# Editing a minibinder against an ArsR family regulator

The binder covers a mixed surface of helix, strand and loop on its target, a DNA-binding transcriptional regulator of the ArsR family from the Rhizobium/Agrobacterium group.

Target sequence: MNMLVRDMVPQQSTPMDEVDLEQIAMLFSTLANSARLAIFCRIIEREWSVNDLADEVGLRQSALSQHLRKLRDAKVVKTRRERQIVYYRCADATVLRLLSQVGLIGSEQLITELPSI

Starting minibinder, 79 residues: PRVKTPDADIDVEVEDDTVLVVATFKDGSRQVFIGDYNPDRNPQRFTFLFFSKPQGQNYRLTVIIRDGEVDVTLERLPQ

Computed backbone of the complex, before any changes:
């Protein structure tokens, strides 16, 4: 039984654009910190000013600013300026799905989709 | 859009193929849910079963998206 080489060559079905691996590695590096995970849990709920977010997660503003810069560099947050205040929000689909997979946010009822009996 | 229910305000947002749902209860506590959004399905229904620890209450949250409009029901379930 011969398998032709073209029958075995996988058509790349993954998002393996030349940027994807570096961006994905940066995303995992950004998520690999408990303070940043706590920040993510808040900014996926709603937008937050830097001052209010620092108070909410119990960080000094200088420490929060360093974390937020890493989130900006990973391109997983949006900012909005109003007067002198900058607000942060995350609705990045990849972040949301990763947080769901690890149980930090909820997902559709599995009993309806996957009867786990 | 934001939908008010007796127990909570429900914010529903679609990003790409993901629906993001945030329930904000009157005490300010929040819970976040996601579902798979398919723009070719109309209507589209999402059901979330959860326990709210601050409320001490089991809930069923139903979100229906029909023609771009959002319908929400938040039901208390027996303990």
């Amino acid at each position: 039984m011969n398998m032709l080489v073209r029958d075995m060559v996988p058509q790349q079905s993954t998002p393996m654009d030349e940027v994807d691996l570096e961006q994905i590695a940066m995303l995992f590096s950004t998520l690999a910190n408990s303070a940043r995970l706590a920040i993510f849990c808040r900014i996926i709920e709603r937008e937050w000013s830097v001052n209010d977010l620092a108070d909410e997660v119990g960080l000094r503003q200088s420490a929060l600013s360093q974390h937020l810069r890493k989130l900006r560099d990973a391109k997983v947050v949006k900012t909005r300026r109003e007067r002198q205040i900058v607000y942060y929000r995350c609705a990045d689909a990849t972040v949301l799905r990763l947080l769901s997979q690890v149980g930090l946010i909820g997902s559709e009822q599995l009993i309806t989709e996957l009867p786990s009996i | 859009p934001r939908v008010k229910t007796p127990d909570a305000d429900i914010d529903v947002e679609v990003e790409d193929d993901t629906v993001l749902v945030v329930a904000t209860f009157k005490d300010g506590s929040r819970q976040v849910f996601i579902g798979d959004y398919n723009p070719d399905r109309n209507p589209q229904r999402f059901t979330f079963l959860f326990f709210s620890k601050p409320q001490g209450q089991n809930y069923r949250l139903t979100v229906i998206i029909r023609d771009g409009e959002v319908d929400v029901t938040l039901e208390r379930l027996p303990q």

All structures and binding outcomes here are computed, and none has been measured. Each round edits the best design so far, called the parent. Residues belong to the binder unless identified as the target's.

## Round 1

Would you expect T18N/D36R/F48V to destabilise the complex? Yes, the model predicts a less stable complex.

The edits put an amide on strand 3, reverse a charge on strand 4 and remove an aromatic ring from strand 5. Neither design can be placed reliably on the target, so contacts cannot explain the result.

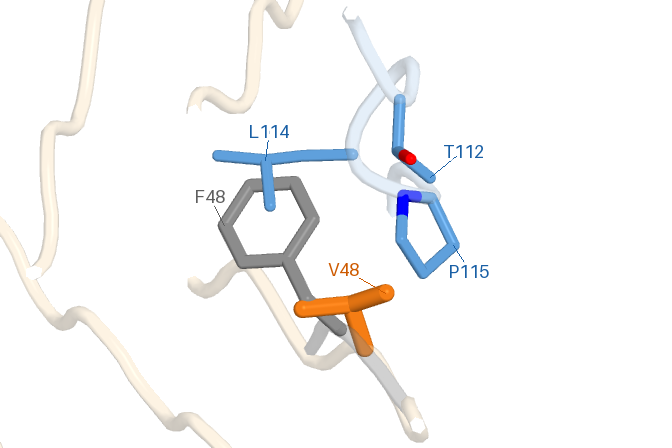
F48V near target Thr112, Leu114 and Pro115, with the old binder laid onto the new pose (old side chain gray, new orange, target residues blue). Throughout, dashed lines are the polar contacts of just the one model drawn; the description keeps to bonds found in a majority of the models.

## Round 2

Would I34V/T47V/E69R help or hurt the interaction? It is predicted to hurt.

Strand 4 loses a methyl group, strand 5 trades a hydroxyl for a methyl, and a charge flips on strand 7. The binder's placement remains too uncertain to suggest a cause, and the starting design stays the parent.

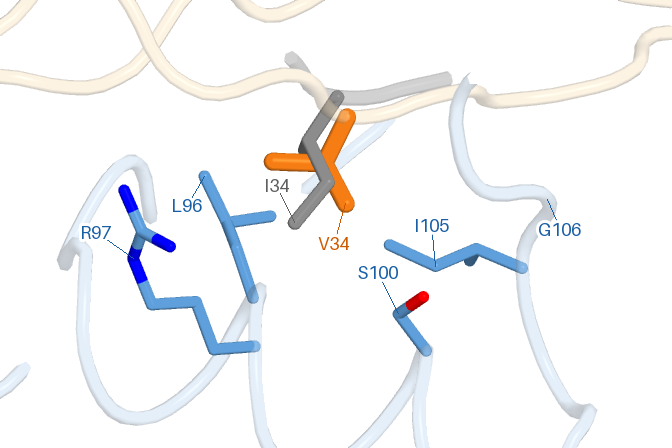
I34V beside target Leu96, Arg97, Ser100, Ile105 and Gly106.

## Round 3

Is the T18V/I34V variant going to bind worse? No, it is predicted to bind far better, and it becomes the parent.

A defined pose emerges. Val18 on strand 3 rests against target Ala93 and Arg97. Val34 on strand 4 meets target Ile105 and pairs its backbone with target Gly106 and Glu108. Replacing threonine's hydroxyl with a methyl plausibly suits the nonpolar parts of the target helix, though neither edit is tested alone.

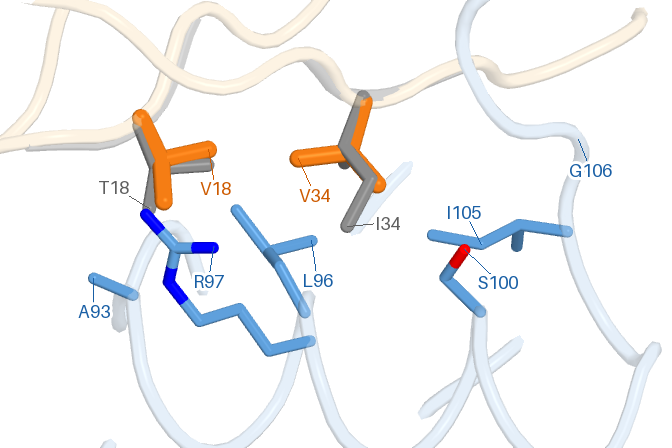
T18V/I34V near target Ala93, Leu96, Arg97 and Ile105, with the old binder laid onto the new pose.

## Round 4

What is the expected outcome of F33I/F46L/G68S? Probably diminished binding, so the parent stays.

On strand 4, Ile33 touches target Ser107 as well as the target Gly106 that Phe33 covers. Position 46 only grazes target Glu108 either way, and loop position 68 has no lasting contact. The pose shifts: Val18 gains target Leu96 while Phe48 loses target Ser107. The lost rings may help hold the strands in place.

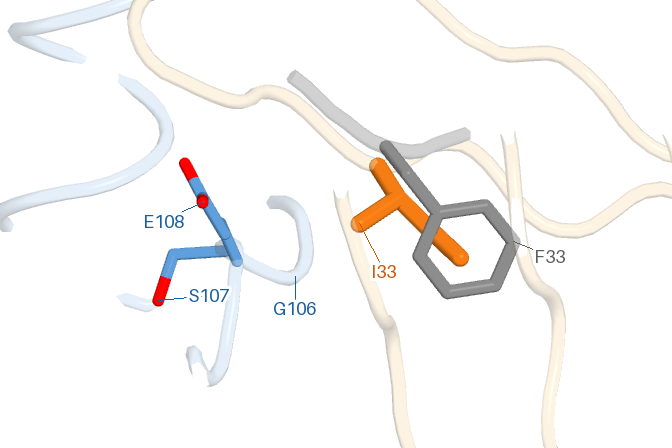
F33I beside target Gly106, Ser107 and Glu108.

## Round 5

Relative to the parent, would D36S/L49F/E69D be expected to raise or lower binding? Lower it, most likely by a lot.

Asp36 on strand 4 forms a salt bridge with target Arg97, whereas Ser36 offers only a backbone hydrogen bond to target Glu108. Position 49 still lies against target Gln109, and position 69 stays off the interface. The lost charge pair is a plausible cause.

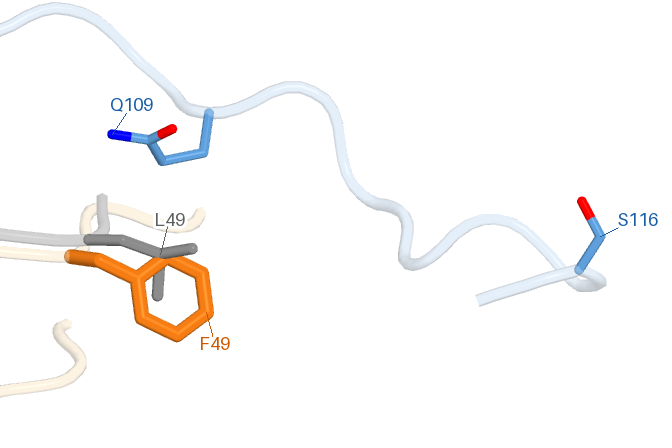
L49F with target Gln109 and Ser116.

## Round 6

Would you regret ordering V32A/T62I/E75R? No, predicted binding improves, and this becomes the parent.

On strand 4, Ala32 gives up valine's contacts with target Ile44 and Glu45 but keeps target Ile105 and the backbone pairing with target Gly106. Leu20 now reaches target Ile44, so a smaller side chain may let the sheet settle better. Positions 62 and 75 make no steady contact, though they could contribute indirectly.

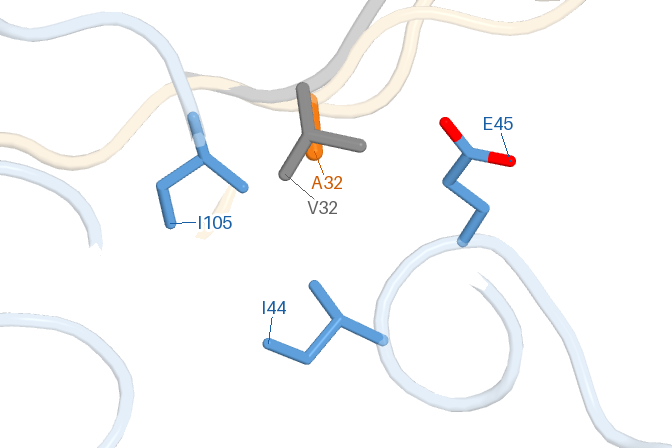
V32A beside target Ile44, Glu45 and Ile105.

## Round 7

Would you expect E15G/A32V/V34I to destabilise the complex? Yes, the modelled complex is less stable.

Gly15 on strand 2 loses glutamate's contact with target Ala91. Val32 adds target Glu45, and Ile34 adds target Arg97 and Ser100, yet Val18 loses target Arg97 and Leu20 loses target Ile44. Extra bulk on strand 4 may lift strand 3 away.

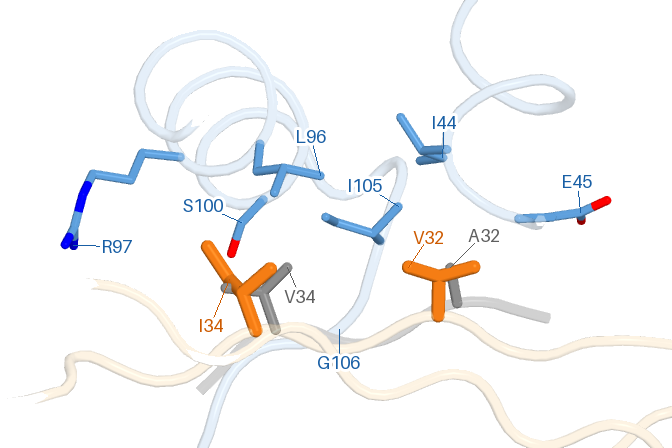
A32V/V34I among target Ile44, Glu45, Leu96, Arg97, Ser100 and Ile105.

## Round 8

Would V18L/V34I/I62T help or hurt? Hurt, according to the prediction.

Leu18 adds target Leu96, and Ile34 again adds target Arg97 and Ser100, but Asp17 loses its backbone hydrogen bond to target Arg97. Position 62 remains off the interface. Larger side chains seem to gain contacts at a neighbour's expense.

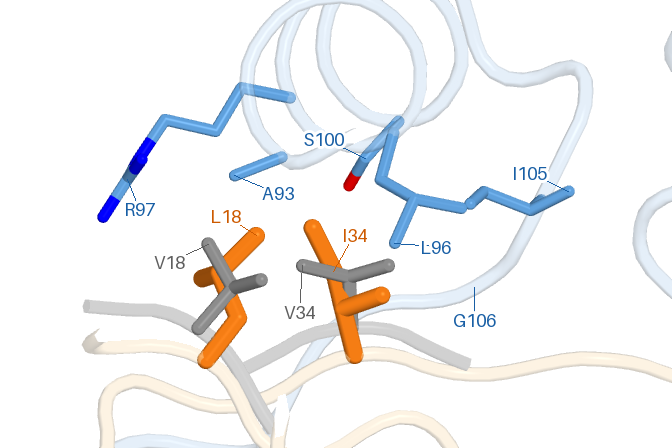
V18L/V34I near target Ala93, Leu96, Arg97, Ser100 and Ile105.

## Round 9

Is the E13P/V18M/F46M variant going to bind worse? Yes, far worse in the model.

The parent's Glu13 forms a salt bridge with target Arg89, and its Val18 sits against target Ala93 and Arg97. The variant has no dependable pose. Proline removes the charge and a backbone hydrogen-bond donor, which could disrupt strand 2, but the methionines may share the blame.

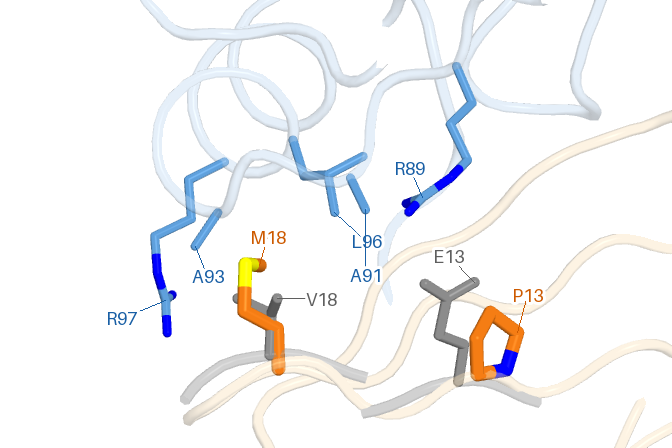
E13P/V18M with target Arg89, Ala91, Ala93, Leu96 and Arg97.

## Round 10

What is the expected outcome of L20M/R30D/Q31N? Probably greatly diminished binding.

In the parent, Leu20 touches target Ile44 and Leu96, Arg30 lies along target Glu45 and Arg46, and Gln31 brushes target Glu45. The variant cannot be placed with confidence, so repulsion between Asp30 and target Glu45 is only a possible explanation.

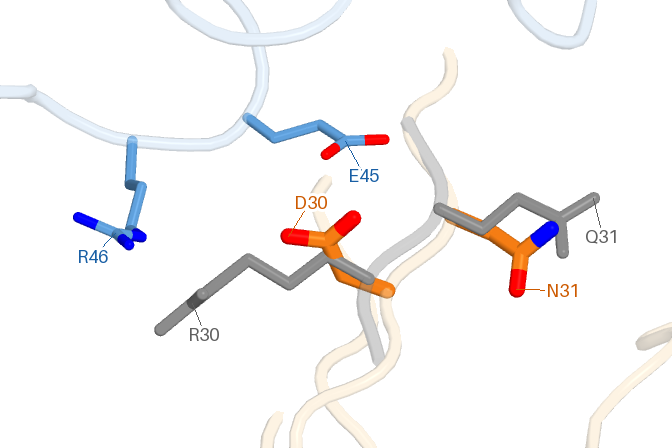
R30D/Q31N near target Glu45 and Arg46, with the variant laid onto the parent's pose.

## Round 11

Would E15I/R45V/T47V be expected to raise or lower binding? Raise it, most likely, and all three edits carry forward.

Ile15 keeps target Ala91 and adds target Ala93. On strand 5, Val45 reaches target Ile111, where Arg45 has no steady partner. Val47 keeps threonine's backbone pairing with target Gln109 and adds target Ile111 and Pro115. Nearby, Ile62 meets target Pro115 and Arg60 hydrogen-bonds to the backbone of target Ser116. Together, the edits appear to match nonpolar side chains to nonpolar patches.

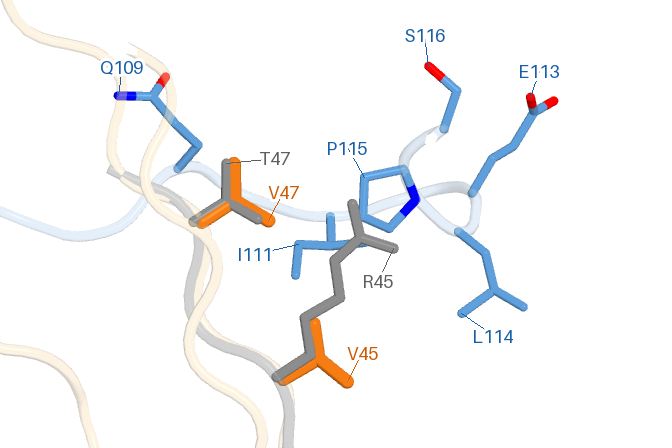
R45V/T47V along target Gln109, Ile111, Pro115 and Ser116.

## Round 12

Would you regret ordering V22A/L49Q? Probably, since predicted binding gets much worse.

Ala22 on strand 3 loses valine's contact with target Glu45. Gln49 still touches target Gln109, but Val45 and Arg60 lose their hold on the target's tail. Both a shorter side chain and a more polar one could loosen the packing.

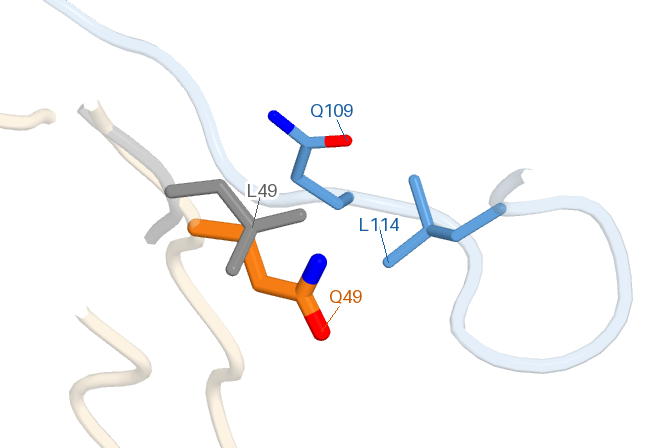
L49Q with target Gln109 and Leu114.

## Round 13

Would you expect I15A/A32V to destabilise the complex? Yes, that is the prediction.

Ala15 keeps target Ala91 but loses target Ala93. Val32 regains target Ile44 and Glu45, while Val18 loses target Leu96. As in round 7, shrinking position 15 and enlarging position 32 come together, so their effects cannot be separated.

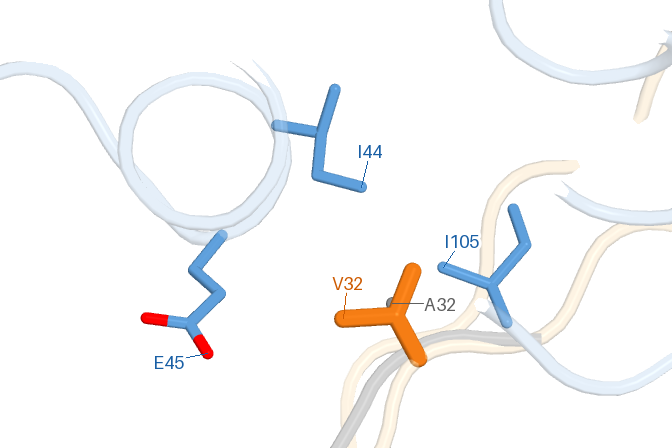
A32V beside target Ile44, Glu45 and Ile105.

## Round 14

Would A32R/I62M help or hurt? It is predicted to hurt badly.

Arg32 gains a salt bridge with target Glu45 and contacts with target Cys41, Ile44 and Leu104. However, position 62 on strand 6 loses target Pro115, Val34 loses target Leu96 and Val45 loses target Ile111. The new charge pair apparently cannot repay the lost nonpolar packing.

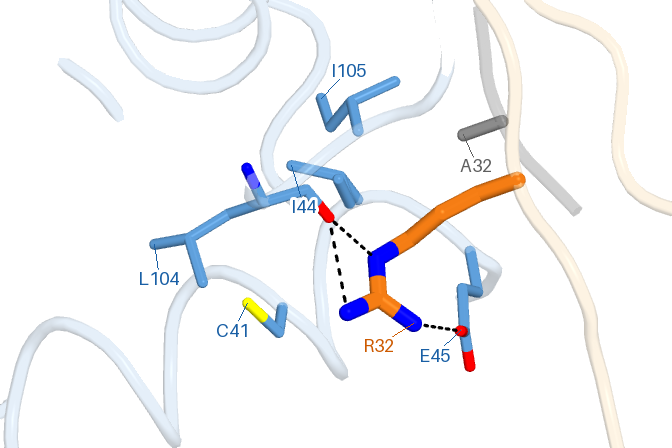
A32R among target Cys41, Ile44, Glu45, Leu104 and Ile105.

## Round 15

Is the E13R/L49F/I62V variant going to bind worse? Yes, its computed binding is far worse.

Arg13 hydrogen-bonds to the backbone of target Cys90, but replaces the salt bridge to target Arg89 with a like-charge encounter. Val62 falls short of target Pro115, while Phe49 keeps target Gln109. Repulsion and lost packing may both contribute.

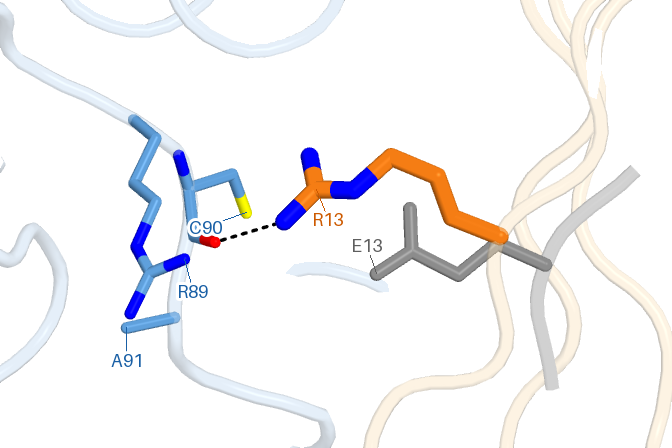
E13R beside target Arg89, Cys90 and Ala91.

## Round 16

What is the expected outcome of D17E/L20V/R30V? Probably much weaker binding.

Loop residue Glu17 preserves aspartate's bonds to target Arg97, and Val20 still touches target Leu96. Val30 loses target Arg46, and Ile15 loses target Ala93. These modest changes do not readily explain so large a drop.

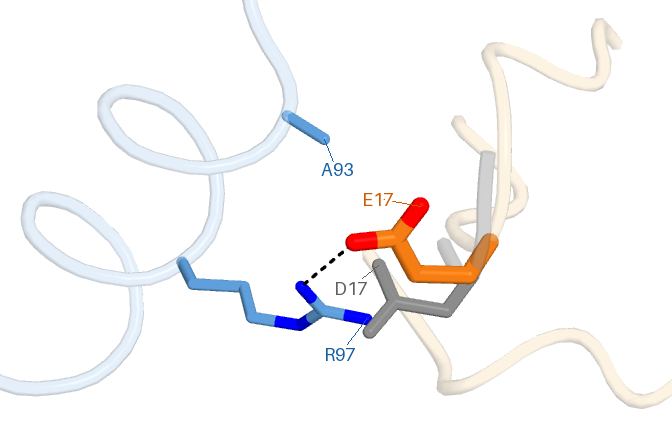
D17E with target Ala93 and Arg97.

## Round 17

Would R30D/R75L be expected to raise or lower binding? Lower it sharply, most likely.

Asp30 forms a salt bridge with target Arg46, relieving Arg30's like-charge pairing, but sits close to the negative target Glu45. Leu75 on strand 7 loses arginine's hydrogen bond to the backbone of target Ile117. Ile15, Val45 and Val47 also shed contacts, suggesting a wider loosening.

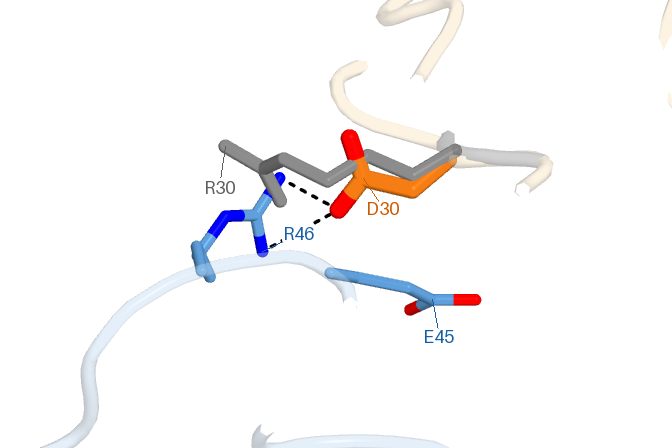
R30D beside target Glu45 and Arg46.

## What this target wants from a binder

The best design comes from round 11 and carries E15I/T18V/V32A/I34V/R45V/T47V/T62I/E75R. Its interface is modelled with confidence, and it is predicted to bind far better than the start.

Final sequence: PRVKTPDADIDVEVIDDVVLVVATFKDGSRQAFVGDYNPDRNPQVFVFLFFSKPQGQNYRLIVIIRDGEVDVTLRRLPQ

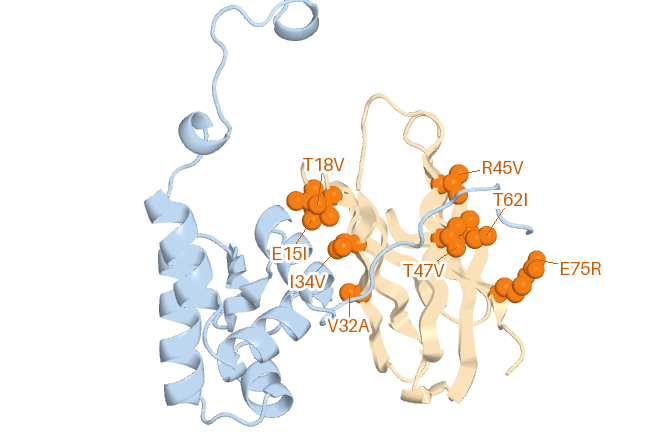
The final complex, with the target pale blue, the binder pale orange and side chains that differ from the start as orange spheres.

The predictions favor backbone pairing from binder positions 32, 34 and 47 to target Gly106, Glu108 and Gln109, supported by closely fitted nonpolar side chains. Ile15, Val18, Leu20 and Val34 cover the patch around target Ala93 and Leu96. Small Ala32 meets target Ile105, Val22 meets target Glu45, and Val45, Val47, Leu49 and Ile62 hold the target's tail.

Around this core, they favor acids at positions 13, 17 and 36, facing target Arg89 and Arg97. They also favor keeping Arg30, along with Arg60 and Arg75, which reach the tail's backbone.

Because the edits come in groups, single-position lessons are inferences. The predictions argue against extra bulk at 18, 32 and 34, smaller side chains at 15, 22 and 62, and trading established packing for a new salt bridge.